# Minibinder design against a VOC domain-containing protein

The target is a VOC domain-containing protein from the bacterial family Phyllobacteriaceae, and the sequence used here may be just one of its domains.

Target sequence: MHIQFAELPVFDQDRAKAFYTRHFACKVTADEKMGDSGWRWIELKFPDAVTNLHFVRRADDTPGAEPVLVLVDDDVEATIAALKAGGVEIITEPQEAPWQPGRTVAEFRDSEGNRMVIGSQ

The binder is an 89-residue miniprotein.

Starting design: SLSVEELEDLVLSILPRILGDPRAAKELHERLVEKEDPTREDIESVFREVASKYGLGSGEKSWRAFYRAFERNAMEPFRAYKRALERRR

Modelled complex:
């Protein structure tokens, strides 16, 4: 059993698609116009991932205080450095997780204003 | 109340979760919308043709699973969309 896709709230599907393809080398696995509203069914895949990222329409403008998703990465420090160099807002610099010795965690804000966690295995 | 566009978006957010393929869901939705008042038999015919076209399970077991999920999750939103669409005339 696995999660087929995790949902990410977005305001602008093209901006979010560009952000995740540019900064995370995601591949577009689906991009379908669904109806007359112009909204598309978009799924992206992180390299080597089983679970896709799926964009859903964001219902409100209030920034969430809580992380939207937790990503796992082999080298959190290198990834955060690359994101920072690319102009991405870093909410929490890489640091050891207080509850998990040896695990490095960091937080960034995506193009849609979502708080995102990235952590080592 | 939801607009015609919001109701269509609602249906189109549900169907890909039931079918597992957004292209199949789009086509199934389009074909059902074309029918004025689709019966259970109409829904079955459309499902089997679309599921077969997209390489999904289209036999009796797959049909029963689809219809149970459709009836539970999509039937009311779909009928609401159809009613809202008719009011726009």

The site combines strands and loops. The target's strands supply Phe5, Glu7, Glu32, Lys33, Trp41, His54, Phe55 and Arg57, and its loops supply Gln4, Met34 through Ser37, and Trp39. The binder faces this surface with helix 1 (including positions 8, 9, 12, 16 and 17) and helix 2 (22, 23 and 26).

All structures and binding effects described here come from computation, with none measured. Every mutation is in the binder, and each mutant is compared with the baseline, the best design up to that point.

## Lys26→Gln

Lys26→Gln is disfavored by the calculation. The lysine hydrogen-bonds to the backbone of the target's Lys33, while the glutamine mutant has no reliably modelled binding position. Glutamine can donate hydrogen bonds too, so the missing ingredient may be reach or positive charge.

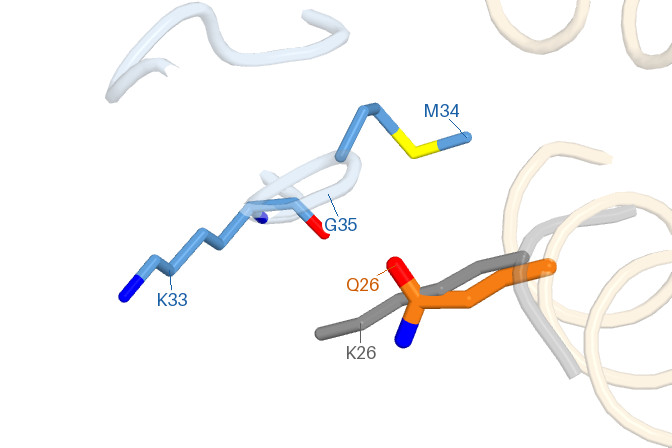
Lys26→Gln near the target's Lys33, Met34 and Gly35, with the old side chain gray, the new one orange and target residues blue. Here and below, any dashes link polar atoms that lie close in one sampled model; some don't hold up in repeat predictions, and the text doesn't count them.

## Asp9→Asn

The calculation disfavors Asp9→Asn. The aspartate hydrogen-bonds to the target's Ser37 and forms a salt bridge with its Arg57. Asparagine keeps the shape but removes the charge, which may matter in this particular design, although the mutant's placement is too uncertain to confirm that.

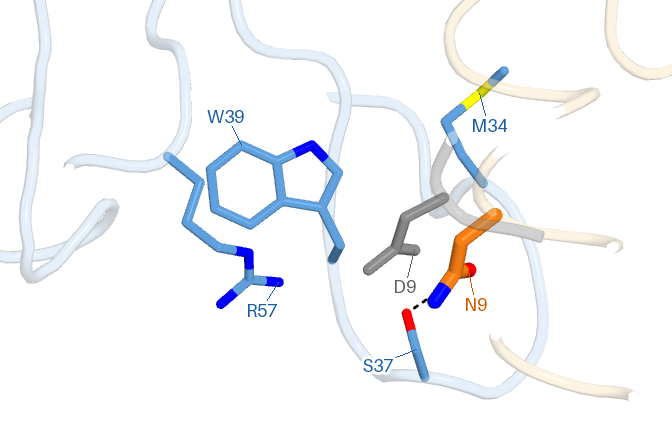
Asp9→Asn with the target's Met34, Ser37, Trp39 and Arg57.

## Arg17→Lys

Arg17→Lys is favored and becomes the baseline. Both residues form a salt bridge with the target's Glu7, and lysine also rests against its Phe5. The slimmer side chain may fit more easily beside that ring in this setting.

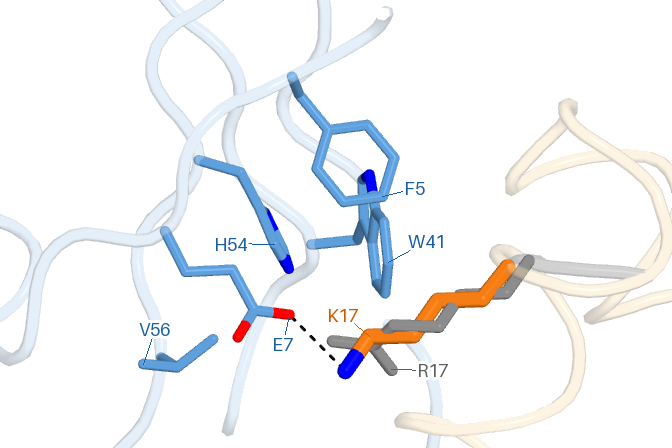
Arg17→Lys with the target's Phe5, Glu7, Trp41 and His54.

## Glu8→Leu

Glu8→Leu is strongly disfavored. The glutamate hydrogen-bonds to the backbone of the target's Asp36, despite lying near that residue's negative charge. Leucine removes the like charge but cannot make the bond, and the complex is no longer predicted with confidence. This spot seems to need a polar partner.

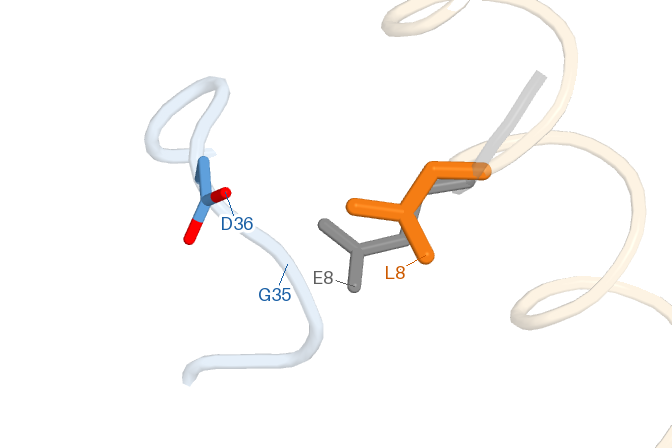
Glu8→Leu beside the target's Gly35 and Asp36.

## Ser13→Met/Pro16→Trp

The calculation strongly disfavors Ser13→Met/Pro16→Trp. In the baseline, Ser13 only grazes the target's Trp41 and Pro16 lies against it. The mutant yields no dependable arrangement. Enlarging both may crowd the indole ring, but the pair does not show which mutation is responsible.

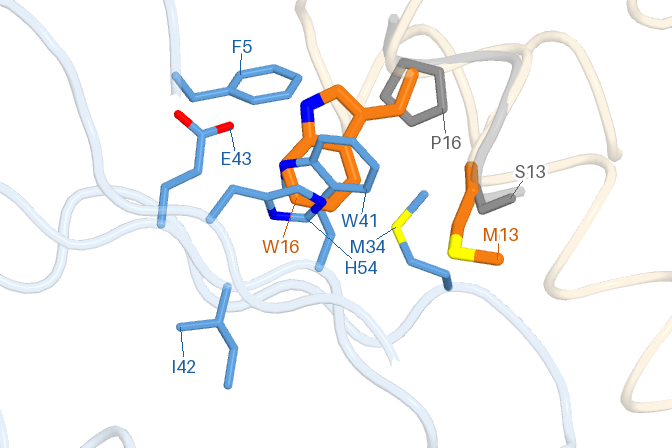
Ser13→Met/Pro16→Trp, laid onto the earlier design's pose, with the target's Phe5, Met34, Trp41 and His54.

## Glu8→Gln

Glu8→Gln is favored by the calculation and is carried forward. Glutamine keeps the hydrogen bond to the target's Asp36 backbone, sheds the like charge and packs against Gly35. The binder's Lys17 also gains contact with Trp41. Taken with the leucine result, this suggests that position 8 is best served by a neutral side chain that can still hydrogen-bond.

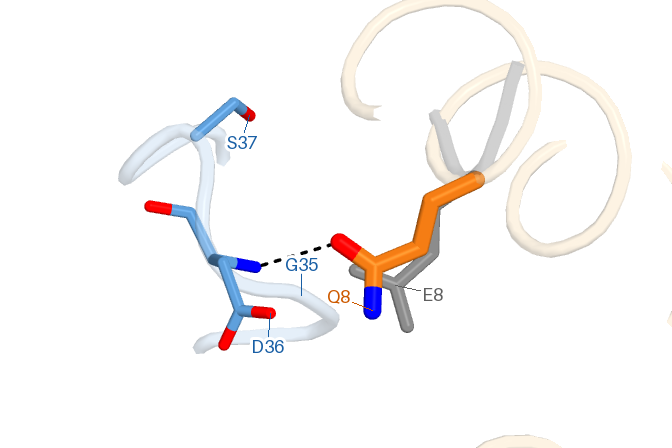
Glu8→Gln beside the target's Gly35, Asp36 and Ser37.

## Leu12→Met/Lys26→Trp

Leu12→Met/Lys26→Trp is heavily disfavored. In the baseline both residues touch the target's Met34, and Lys26 also packs against Lys33 and bonds to its backbone. The mutant cannot be placed with confidence. Losing the lysine is a plausible cause, given the glutamine result, but methionine at 12 may share the blame.

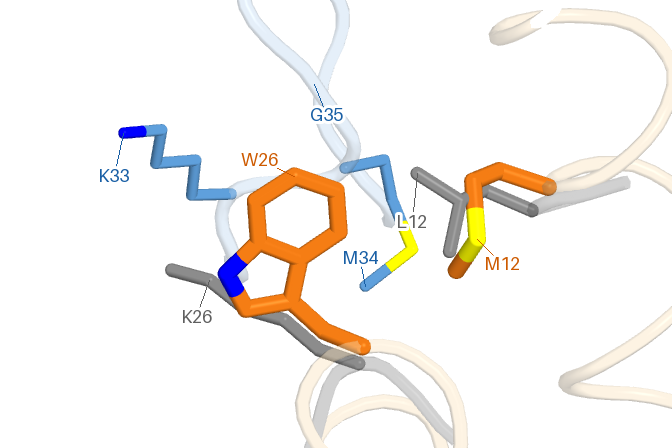
Leu12→Met/Lys26→Trp with the target's Lys33, Met34 and Gly35.

## Asp9→Glu/Pro16→Gly

The calculation favors Asp9→Glu/Pro16→Gly, and both mutations enter the baseline. Glutamate retains the bonds to the target's Ser37 and Arg57, and its longer chain packs against Trp39. Glycine gives up most of proline's contact with Trp41. Elsewhere, the binder's Glu5 now meets Asp36 and Ser37, and its Gly20 backbone hydrogen-bonds to Gln4. The binder may be settling differently on the site, but neither mutation can be credited alone.

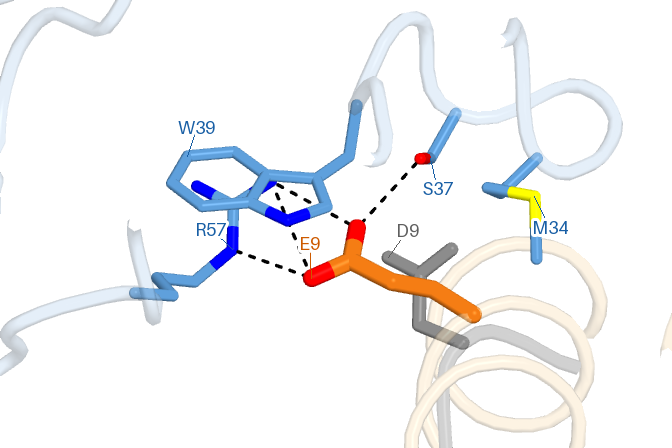
Asp9→Glu with the target's Met34, Ser37, Trp39 and Arg57.

## Glu9→Asn

Glu9→Asn is essentially neutral, so glutamate stays. Asparagine loses the bonds to the target's Ser37 and Arg57, but keeps the Trp39 packing and hydrogen-bonds to the Met34 backbone. Since asparagine was disfavored in the starting design, the value of a charge here apparently depends on the rest of the interface.

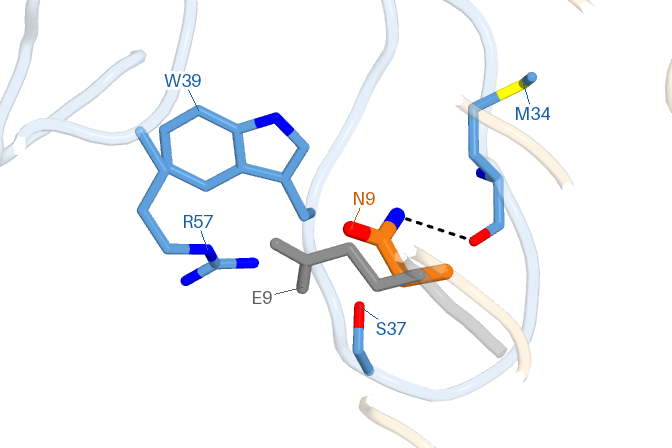
Glu9→Asn with the target's Met34, Ser37, Trp39 and Arg57.

## Lys26→Tyr

Lys26→Tyr is disfavored. In this baseline the lysine forms a salt bridge with the target's Glu32, bonds to the Lys33 backbone and packs against Met34. Tyrosine merely brushes Gly35. The binder also loses contacts between its Gln8 and Gly35 and between its Pro22 and Met34, suggesting that the lysine helps seat both helices.

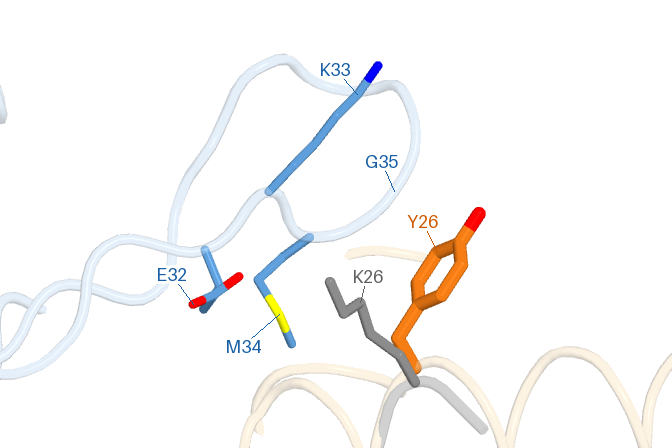
Lys26→Tyr beside the target's Glu32, Lys33, Met34 and Gly35.

## Ser13→Met

Ser13→Met is favored by the calculation and joins the baseline. Where serine scarcely reaches the target's Trp41, methionine packs against Met34, Trp39 and Trp41. Its long, flexible, nonpolar chain probably fills space that serine leaves open. This casts suspicion on Trp16 in the earlier double mutant, whether alone or by competing with Met13 for room, though the baseline has also changed since then.

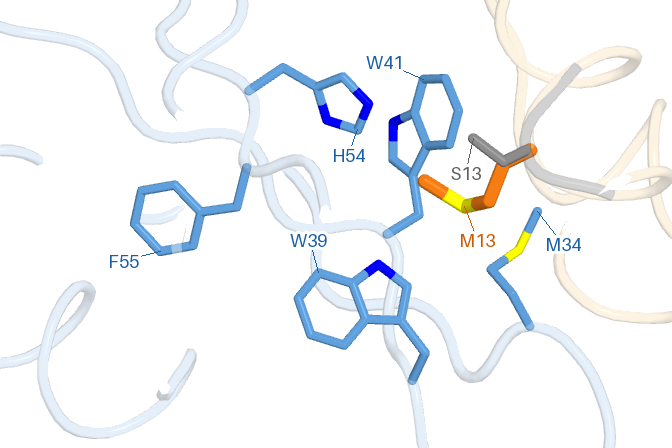
Ser13→Met with the target's Met34, Trp39, Trp41, His54 and Phe55.

## Pro22→Thr

The calculation disfavors Pro22→Thr. Proline packs against the target's Glu32, Met34 and Trp41. Threonine keeps the latter two contacts and hydrogen-bonds to Glu32, while the binder's Lys17 picks up contact with Trp41. However, Gly20 loses its bond to the target's Gln4, Arg23 leaves Glu32, and Lys26 leaves Met34. Proline's rigid ring may hold the start of helix 2 in a shape that serves these neighbors.

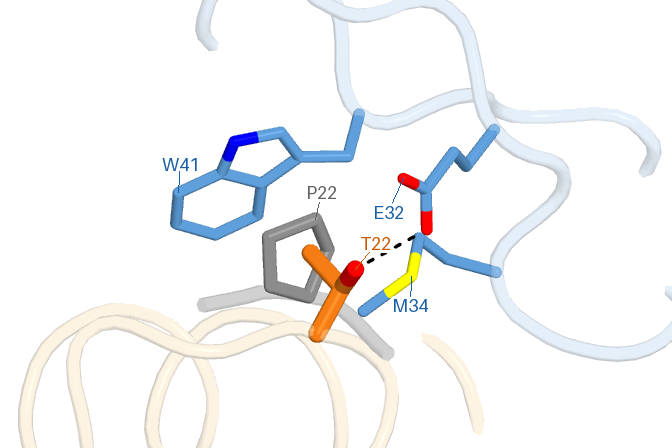
Pro22→Thr with the target's Glu32, Met34 and Trp41.

## Glu9→Thr

Glu9→Thr makes little difference to the calculation and is not kept. Threonine gives up the salt bridge with the target's Arg57, but still bonds to Ser37 and touches Trp39, and it adds a hydrogen bond to the Met34 backbone. As with asparagine, local polar contacts appear to compensate for the charge.

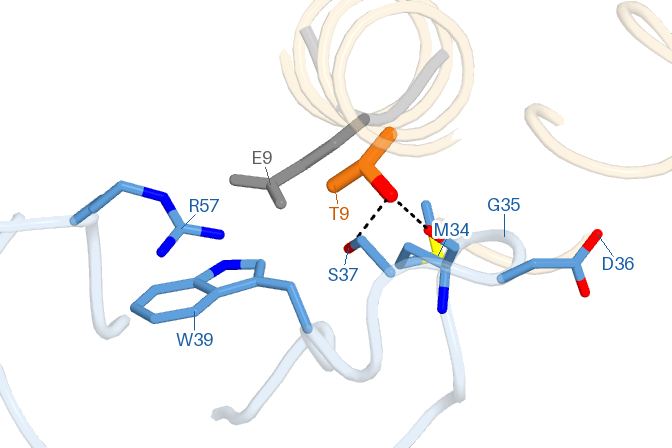
Glu9→Thr with the target's Met34, Ser37, Trp39 and Arg57.

## Lys26→Glu

Lys26→Glu is disfavored by the calculation. Lysine's contacts with the target's Glu32, Lys33 backbone and Met34 give way to faint touches on Lys33 and Gly35. A carboxylate cannot donate a hydrogen bond and would be expected to repel Glu32. Like the other replacements here, it lacks lysine's positive tip on a long chain.

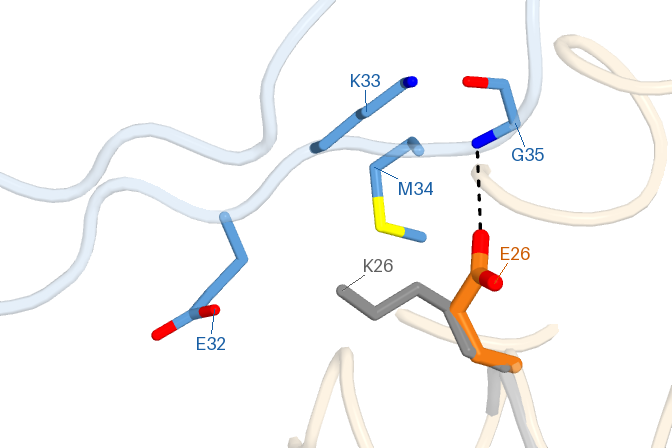
Lys26→Glu beside the target's Glu32, Lys33, Met34 and Gly35.

## Lys17→Arg

The calculation is indifferent to Lys17→Arg, and lysine remains. Either residue forms the salt bridge with the target's Glu7. Lysine no longer packs against Phe5 in this baseline, which may explain why its earlier advantage has faded.

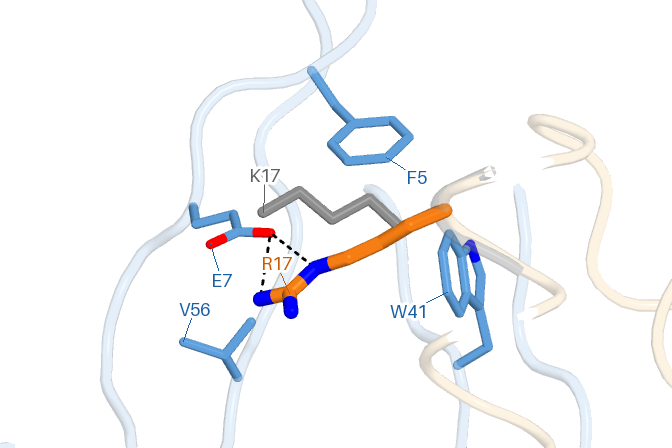
Lys17→Arg with the target's Phe5, Glu7, Trp41 and Val56.

## Glu9→Asp/Met13→Gln

Glu9→Asp/Met13→Gln is disfavored. Aspartate keeps the bonds to the target's Ser37 and Arg57 but no longer packs against Ser37 or Trp39. Glutamine stays on Trp41 and hydrogen-bonds to His54, while losing Met34 and Trp39. With both residues off Trp39, reduced nonpolar packing is a likely explanation, though their separate shares are unknown.

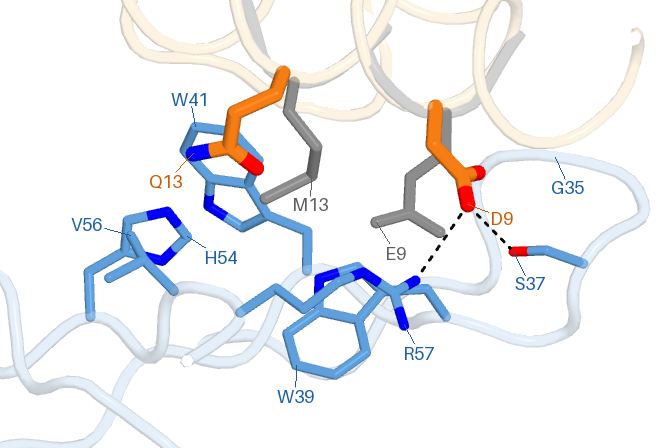
Glu9→Asp/Met13→Gln with the target's Ser37, Trp39, Trp41, His54 and Arg57.

## Glu5→Ala

Glu5→Ala is neither favored nor disfavored, leaving the baseline unchanged. Glutamate lies against the target's Asp36 and Ser37, whereas alanine touches only Ser37. The contact with Asp36 seems to contribute little.

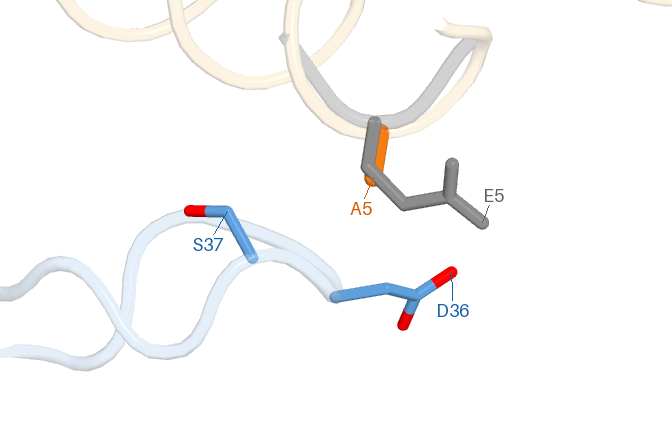
Glu5→Ala beside the target's Asp36 and Ser37.

## The resulting design

The best design is Glu8→Gln/Asp9→Glu/Ser13→Met/Pro16→Gly/Arg17→Lys. The calculation strongly favors it over the start, and its interface is predicted with confidence.

Final sequence: SLSVEELQELVLMILGKILGDPRAAKELHERLVEKEDPTREDIESVFREVASKYGLGSGEKSWRAFYRAFERNAMEPFRAYKRALERRR

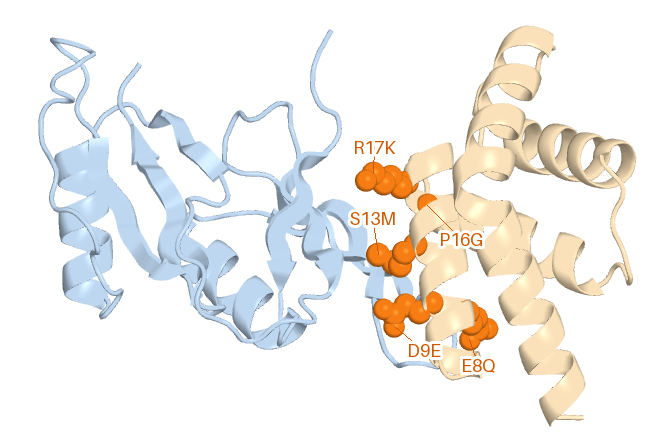
The whole final complex, with the target pale blue, the binder pale orange and side chains that differ from the start as orange spheres.

## What this target wants from a binder

The predictions favor nonpolar cover for the target's Met34, Trp39 and Trp41. Methionine at binder position 13 reaches across this patch, supported by Leu12 and Pro22. Proline is preferred to threonine at 22, while Leu12 and Gly16 were never tested in isolation.

Around the patch, the predictions favor specific polar partners. Position 26 is best left as lysine, facing the target's Glu32 and Lys33 backbone. Position 8 prefers a neutral hydrogen-bonding residue, glutamine, at the Asp36 backbone. Lysine or arginine at 17 pairs with Glu7. In the later designs, position 9 accepts glutamate, asparagine or threonine, each of which hydrogen-bonds to the target's loop and packs against Trp39, so the Arg57 salt bridge appears optional there. Position 5 tolerates alanine.

The predictions argue against replacing Lys26, putting leucine at 8, enlarging 13 and 16 together, or giving up Trp39 packing at both 9 and 13. Because preferences at 9 and 17 shift with the baseline, a mutation is worth recalculating whenever the surrounding interface changes.